Scientist: The target is the MbtH protein from the Terrabacteria group: MDDASVKVLVNHEEQYSLWPDFLAVPAGWKETGVSGSKEECLSYVREVWTDMRPLSLRRQMEESAAAGA

The starting antibody Fv, with its heavy chain (HC) and light chain (LC) each numbered sequentially, is: VH: EVQLQQPGPVLVKPGASVRMSCKASGYTFTDISINWVKQSHGKSLEWIGIIKPYNGKTKYNQKFKGKATLTVDTSSSTAYMELNSLTSEDSAVYYCTRASYDGNLTSAEAYWGQGTSVTVSS VL: DVVLTQTPLSLPVNIGDQASISCKSTKSVALSDELNFLDWYLQKPGQSPQLLIYLASNRYSGVPDRFSGSGSGTDFTLKISRVEAEDLGVYYCFQSLQPFTFGSGTKLEIK

Predicted structure:
Amino acid sequence: MDDASVKVLVNHEEQYSLWPDFLAVPAGWKETGVSGSKEECLSYVREVWTDMRPLSLRRQMEESAAAGA
Amino acid sequence: EVQLQQPGPVLVKPGASVRMSCKASGYTFTDISINWVKQSHGKSLEWIGIIKPYNGKTKYNQKFKGKATLTVDTSSSTAYMELNSLTSEDSAVYYCTRASYDGNLTSAEAYWGQGTSVTVSS
Amino acid sequence: DVVLTQTPLSLPVNIGDQASISCKSTKSVALSDELNFLDWYLQKPGQSPQLLIYLASNRYSGVPDRFSGSGSGTDFTLKISRVEAEDLGVYYCFQSLQPFTFGSGTKLEIK
């Protein structure tokens, strides 16, 4: 295992990514507050990112389902 | 324009400490970490450590733990490095840099200070 | 600790030659196959280092296209297709995924 410090980012579409802890956050992303080893951060993402569809698409599909009912 | 301003050469006595500055301008200081790098004459670059300006979190090269201390003053957009217990082996040029990637992966920005030459006279 | 080993340490060339510099890392510097935190710098005599290549293969703004970077994971290469006089100096690889490290340096010099 390495000594890397990695952090978990989230965007406005509720999608997740890993990023080196000390590097600038890419535009469109925000820190989740979770950091650690690569493996620890991947474990966190697996636990929280259960619906990988972008948020905008999820809302669109929910609106279509409600209208069709 | 992004700039990292470092002071000119300093001469210090063995056993003393020196604190050098790195004044950042042209960007939001708290957004991007500051690295410090040592280069002895005729030798390779050595990474000393890095500091996140927004919370002061640091990480050091193990070789420099106990030797270097990194701090920031966010009100003045200035990073500092203090070297203690100076010996002739600490004589070097010391750079501050905000390396690598902007907020988009489509470009990188790499800005280096001009370096501060530290001479430890015996 | 990640160690970056560059070969060769000294690279004498004639103007117009192709030059190739290797950087090998003891640990992967990749977060993914497409995202390698390995940069290349040139330090000309009397100057601060300047960025040439970032994320293994992207040329920094204003860097001539005779410079190219390649590789992934632990093995990286910088190539100069036709060396010019302004290319002389010391080349360093640098990784920013693990606690940061510089390579050992490669001095590009005229034969």

Colleague: All the structures and binding effects here are computed predictions, with no laboratory measurement behind them.

Scientist: HC Tyr54, in CDR-H2, only grazes the target's Glu31. Predicted gain, loss or no change from HC Tyr54Lys?

Colleague: Gain, so this design becomes the parent. Lys54 has no stable contact with the target, and LC Gln98 loses its hydrogen bond to the backbone of target Ala4. A positive charge might suit this acidic target, but the contacts don't explain the improvement.

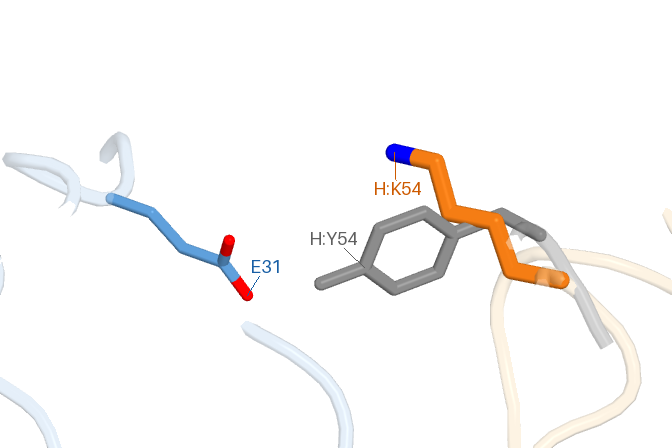
HC Tyr54Lys near target Glu31, with the old side chain in gray, the new one in orange and the target in blue. These views use one predicted model apiece and draw its polar contacts as dashes; the text goes by what most predictions agree on, which may be fewer bonds.

Scientist: LC Gln98, in CDR-L3, now has no lasting hold on the target. What's the modelled effect of LC Gln98Pro on binding?

Colleague: Positive, and the mutation is carried forward. Pro98 packs against target Ser5, Pro20 and Phe22. Its compact, nonpolar ring probably suits the neighbouring proline and aromatic rings. The gain comes even though HC Lys52 loses a hydrogen bond to the target's Asp21 backbone and LC Ser96 eases off target Leu23.

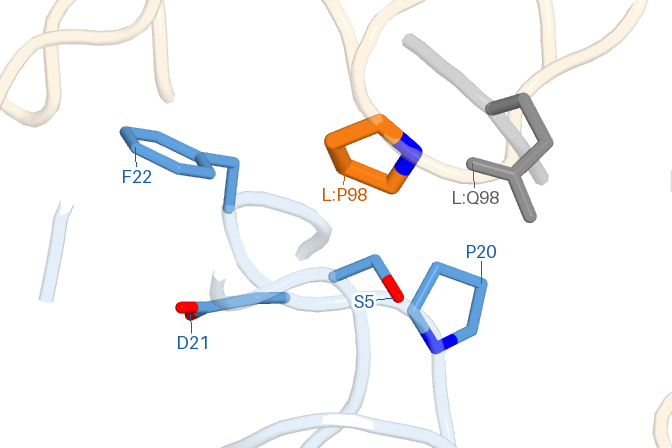
LC Gln98Pro with target Ser5, Pro20, Asp21 and Phe22.

Scientist: HC Ser33, in CDR-H1, touches target Phe22 and hydrogen-bonds to its backbone. LC Leu31, in CDR-L1, rests on target Leu18, Trp19, Pro20 and Lys38. Does HC Ser33Arg/LC Leu31Asn weaken the predicted interaction?

Colleague: Yes, severely, so the parent stays. The design has no reliable binding pose from which to read new contacts. Arginine may be too large for the serine's place, and asparagine too polar for the leucine's greasy patch, but the two effects can't be separated.

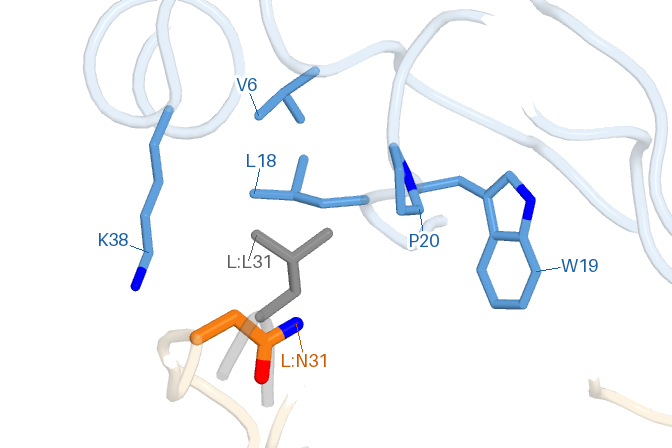
LC Leu31Asn, laid onto the parent's pose, with target Val6, Leu18, Trp19, Pro20 and Lys38.

Scientist: HC Leu105, in CDR-H3, lies against target Trp19 and Pro26. Would you expect HC Leu105Val to help the binder engage the target?

Colleague: No, predicted engagement seems unaffected, and the parent is unchanged. The shorter valine makes no consistent contact, which suggests that the leucine's packing contributes little.

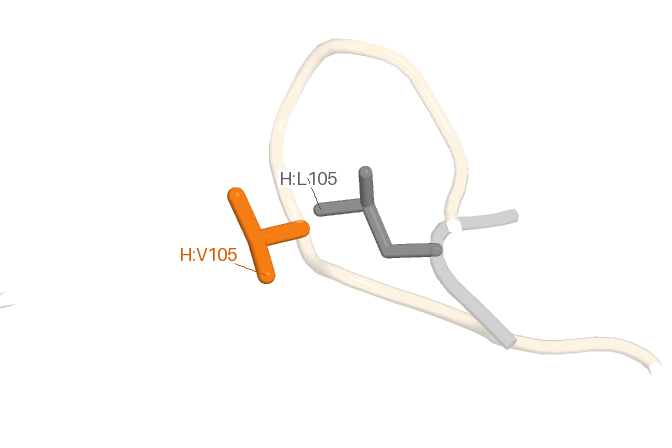
HC Leu105Val, with the parent laid onto the new pose and no target residue near enough to draw.

Scientist: HC Ser100, in CDR-H3, brushes target Ala24, while LC Pro98 sits on target Ser5, Pro20 and Phe22. Computed gain, loss or no change from HC Ser100Thr/LC Pro98Tyr?

Colleague: Loss, so neither is kept. Thr100 has no steady partner, and Tyr98 lies on the target's Asp2, Asp3 and Ala4 instead. LC Lys27 gains a hydrogen bond to that Asp2's backbone and LC Leu97 meets Ala4, while HC Lys57 comes off target Phe22. Trading the patch around Phe22 for the target's N-terminus may be a poor exchange, though Thr100 could share the blame.

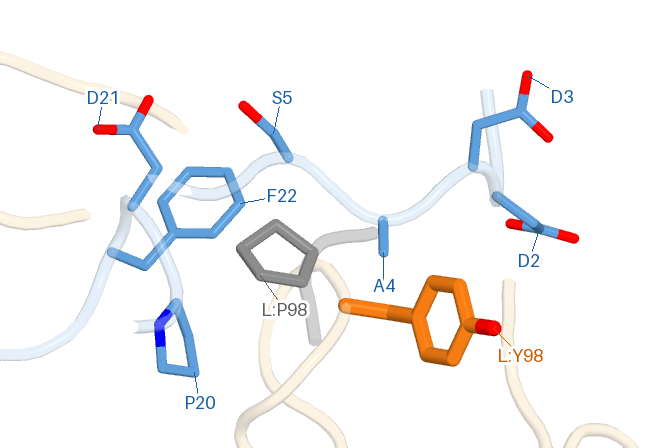
LC Pro98Tyr with target Asp2 to Ser5 and Pro20 to Phe22.

Scientist: HC Lys57, in CDR-H2, forms a salt bridge with target Asp21 and leans on Phe22. What's the predicted effect of HC Lys57Met?

Colleague: Neutral, and the parent stands. Methionine keeps the Phe22 packing but can't form the salt bridge. HC Lys52 also no longer sits near the like-charged target Lys7. Either the bridge is worth little, or reduced repulsion offsets its loss.

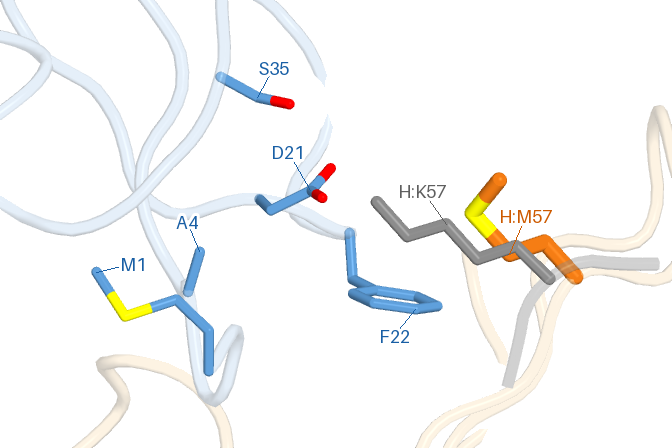
HC Lys57Met with target Met1, Ala4, Asp21, Phe22 and Ser35.

Scientist: HC Asp31, in CDR-H1, just reaches target Ala24, and LC Pro98 has its seat on target Ser5, Pro20 and Phe22. Does HC Asp31Tyr/LC Pro98Thr weaken the modelled interaction?

Colleague: Yes, drastically, and the design is dropped. No trustworthy pose emerges. Threonine lacks proline's ring and its restraint on the backbone, which could matter here, but the bulky tyrosine might also be responsible.

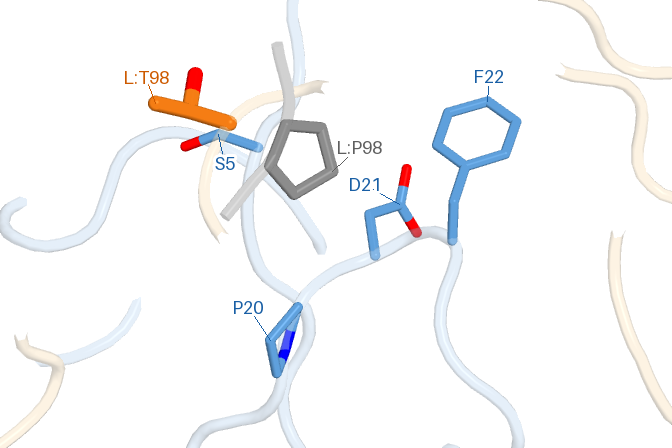
LC Pro98Thr with target Ser5, Pro20, Asp21 and Phe22.

Scientist: Starting from that same light touch on target Ala24, would you expect HC Asp31Asn alone to help engagement?

Colleague: No, it looks about the same in the prediction, so the parent remains. Asparagine skims Ala24 just as aspartate does. The negative charge seems unnecessary, although such a similar side chain says little about tolerance for tyrosine.

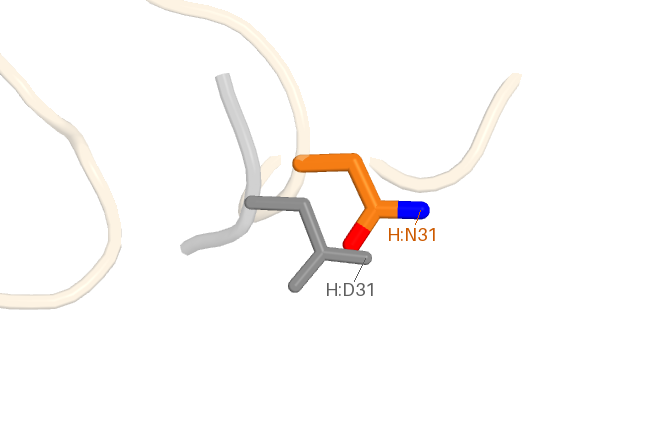
HC Asp31Asn, with no target residue within drawing range.

Scientist: HC Ile34, in CDR-H1, has no regular target contact, whereas LC Pro98 meets target Ser5, Pro20 and Phe22. Predicted gain, loss or no change from HC Ile34Met/LC Pro98Tyr?

Colleague: Loss, and both are set aside. Met34 has no regular contact either, Tyr98 again lies on target Asp2, Asp3 and Ala4, and the pose shifts. LC Ser96 picks up target Leu23 and LC Leu97 picks up Ala4. HC Ser33 loses its hydrogen bond to the Phe22 backbone, HC Tyr101 leaves Leu23, and HC Lys52 moves away from target Lys7. Tyr98 appearing in two losses makes it the likely cause, though neither design isolates it.

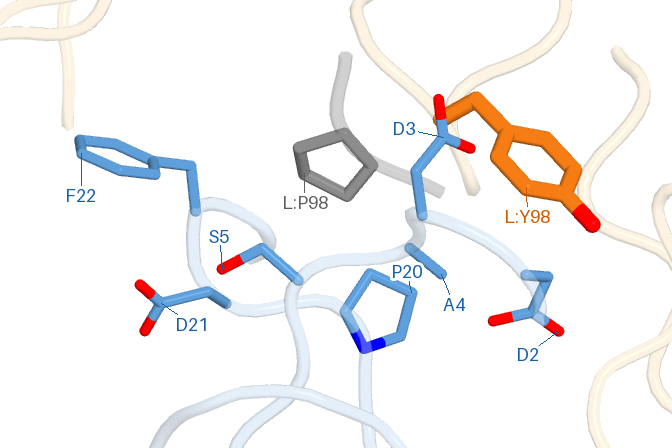
LC Pro98Tyr in the HC Ile34Met design, with target Asp2 to Ser5 and Pro20 to Phe22.

Scientist: LC Leu31 spans target Leu18, Trp19, Pro20 and Lys38. What's the computed effect of LC Leu31Pro on binding?

Colleague: Negative, so leucine stays. Proline packs on target Val6 and Leu18 but gives up Trp19, Pro20 and Lys38. Being nonpolar is apparently not enough: the position seems to need leucine's reach, and proline may also distort the loop.

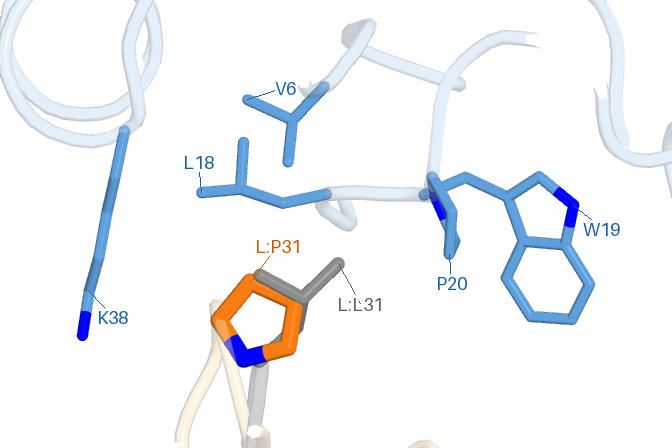
LC Leu31Pro with target Val6, Leu18, Trp19, Pro20 and Lys38.

Scientist: HC Lys57 pairs with target Asp21 and touches Phe22, and HC Gly103, in CDR-H3, grazes target Ala27. Does HC Lys57Ile/HC Gly103Asp weaken the predicted interaction?

Colleague: No, it is essentially unaffected, and the parent is retained. Ile57 keeps Phe22 without the salt bridge, and Asp103 finds no stable partner. HC Thr106 gains target Trp19 and Pro26, HC Tyr101 loses Leu23, and HC Lys52 again leaves the vicinity of target Lys7. As with methionine, nonpolar packing on Phe22 appears sufficient at position 57.

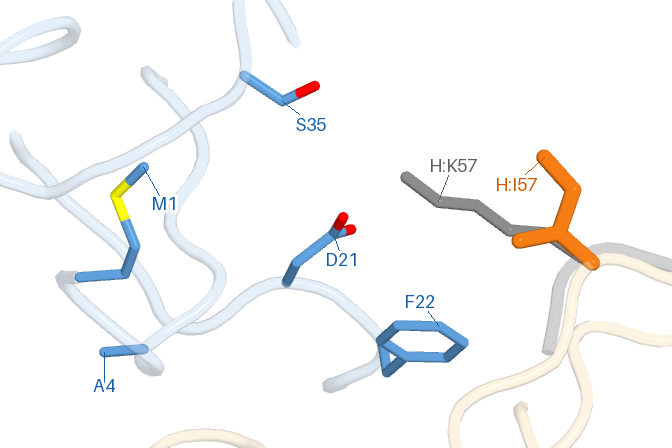
HC Lys57Ile with target Met1, Ala4, Asp21, Phe22 and Ser35.

Scientist: LC Ser96, in CDR-L3, is in faint contact with target Pro20 and Leu23. Would you expect LC Ser96Asp to help engagement?

Colleague: No, modelled engagement hardly changes, so it isn't adopted. Aspartate keeps the same faint contacts, while HC Tyr101 slips off Leu23. The side chain may be too loosely involved for a charge beside these nonpolar residues to cost much.

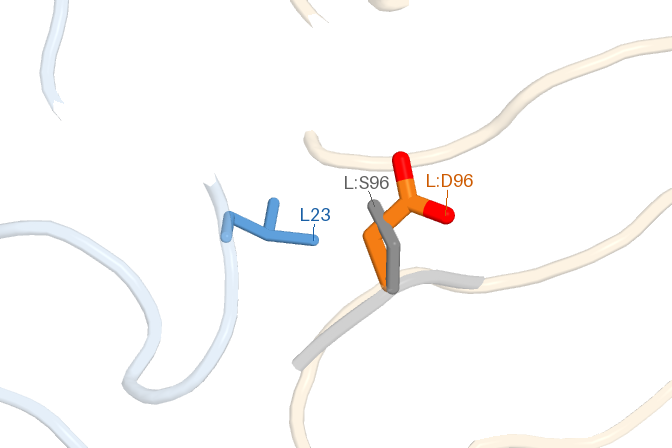
LC Ser96Asp beside target Leu23.

Scientist: HC Ala99, in CDR-H3, brushes target Leu23, and LC Ser96 brushes both Pro20 and Leu23. Predicted gain, loss or no change from HC Ala99Ile/LC Ser96Thr?

Colleague: Gain, and this design is the new parent. Both residues still touch those partners only lightly, but LC Pro98 adds packing against target Asp21. The larger, beta-branched side chains might brace the loops around Leu23. That is a guess, since the contacts change little, and neither mutation can be credited alone.

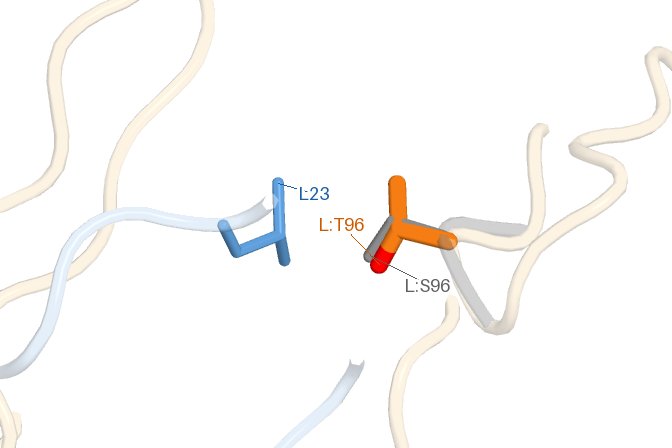
LC Ser96Thr beside target Leu23.

Scientist: HC Asn104, in CDR-H3, makes no persistent contact with the target. What's the expected effect of HC Asn104Arg?

Colleague: Neutral, so the parent holds. Arginine just reaches target Ala27 and forms no salt bridge, which may be why the added charge brings nothing.

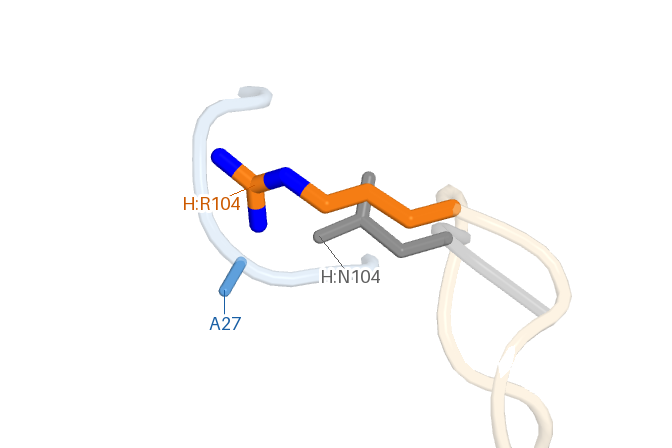
HC Asn104Arg near target Ala27.

Scientist: LC Leu35, in CDR-L1, has only a glancing contact with target Trp19 in this parent. Does LC Leu35Ala weaken the computed interaction?

Colleague: No, it stays about level, and the mutation isn't carried forward. Alanine loses that contact, HC Lys57 gains a salt bridge with target Asp2, and LC Pro98 comes off target Pro20. Unlike LC Leu31, this leucine seems peripheral.

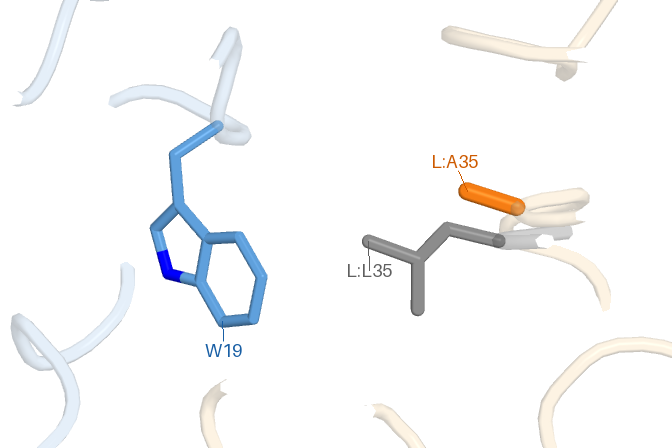
LC Leu35Ala near target Trp19.

Scientist: HC Asn55, in CDR-H2, has no steady target partner. Would you expect HC Asn55Asp to help engagement?

Colleague: No, predicted engagement is much the same, and the parent is kept. Aspartate finds no partner either. HC Lys52 is no longer close to target Lys7, but once again easing that repulsion brings no clear benefit.

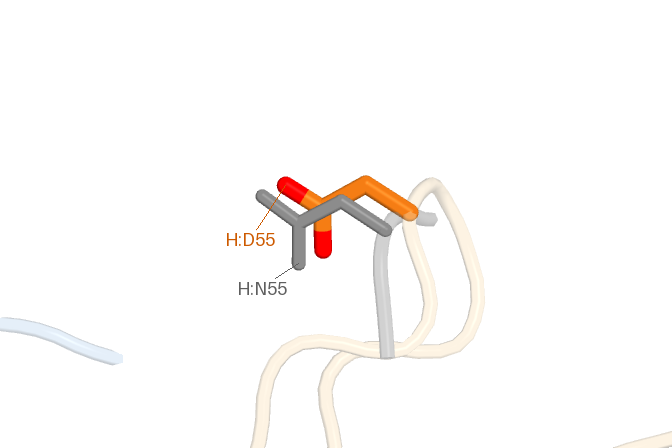
HC Asn55Asp, with no target residue close enough to show.

Scientist: Which design comes out best overall?

Colleague: The one carrying HC Tyr54Lys/HC Ala99Ile/LC Ser96Thr/LC Gln98Pro. It is predicted to bind far better than the starting antibody, with moderate confidence in the interface. Its sequence is: VH: EVQLQQPGPVLVKPGASVRMSCKASGYTFTDISINWVKQSHGKSLEWIGIIKPKNGKTKYNQKFKGKATLTVDTSSSTAYMELNSLTSEDSAVYYCTRISYDGNLTSAEAYWGQGTSVTVSS VL: DVVLTQTPLSLPVNIGDQASISCKSTKSVALSDELNFLDWYLQKPGQSPQLLIYLASNRYSGVPDRFSGSGSGTDFTLKISRVEAEDLGVYYCFQTLPPFTFGSGTKLEIK

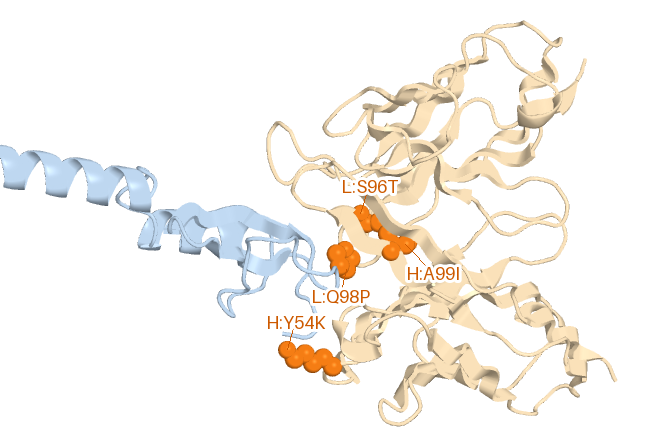
The whole final complex, with the target in pale blue, the binder in pale orange and the mutated side chains as orange spheres.

Scientist: So what does this target want from a binder?

Colleague: The predictions favor close, largely nonpolar packing along the target's Leu18 to Leu23. Target Phe22 is central, surrounded by HC Ile50, Lys52, Lys57 and Lys59 and by LC Pro98, while the small HC Ser33 hydrogen-bonds to its backbone. Proline is the preferred residue among those tried at LC 98, where it also meets target Ser5, Pro20 and Asp21.

LC 31 favors a hydrophobic side chain with leucine's reach, covering target Val6, Leu18, Trp19, Pro20 and Lys38. LC Phe37, LC Phe100 and HC Tyr101 supply aromatic packing around target Trp19 and Leu23, though they were never varied. HC Ile99 and LC Thr96 are favored as a pair, and HC Lys54 for reasons that remain unclear. HC Lys52 and Lys57 both pair with target Asp21, but position 57 tolerates a nonpolar residue that keeps Phe22.

The predictions argue against proline at LC 31. With less certainty, because these came in paired mutations, they also disfavor asparagine there, tyrosine or threonine at LC 98, arginine at HC 33 and tyrosine at HC 31. Changing charges or trimming side chains at the rim offers little predicted benefit.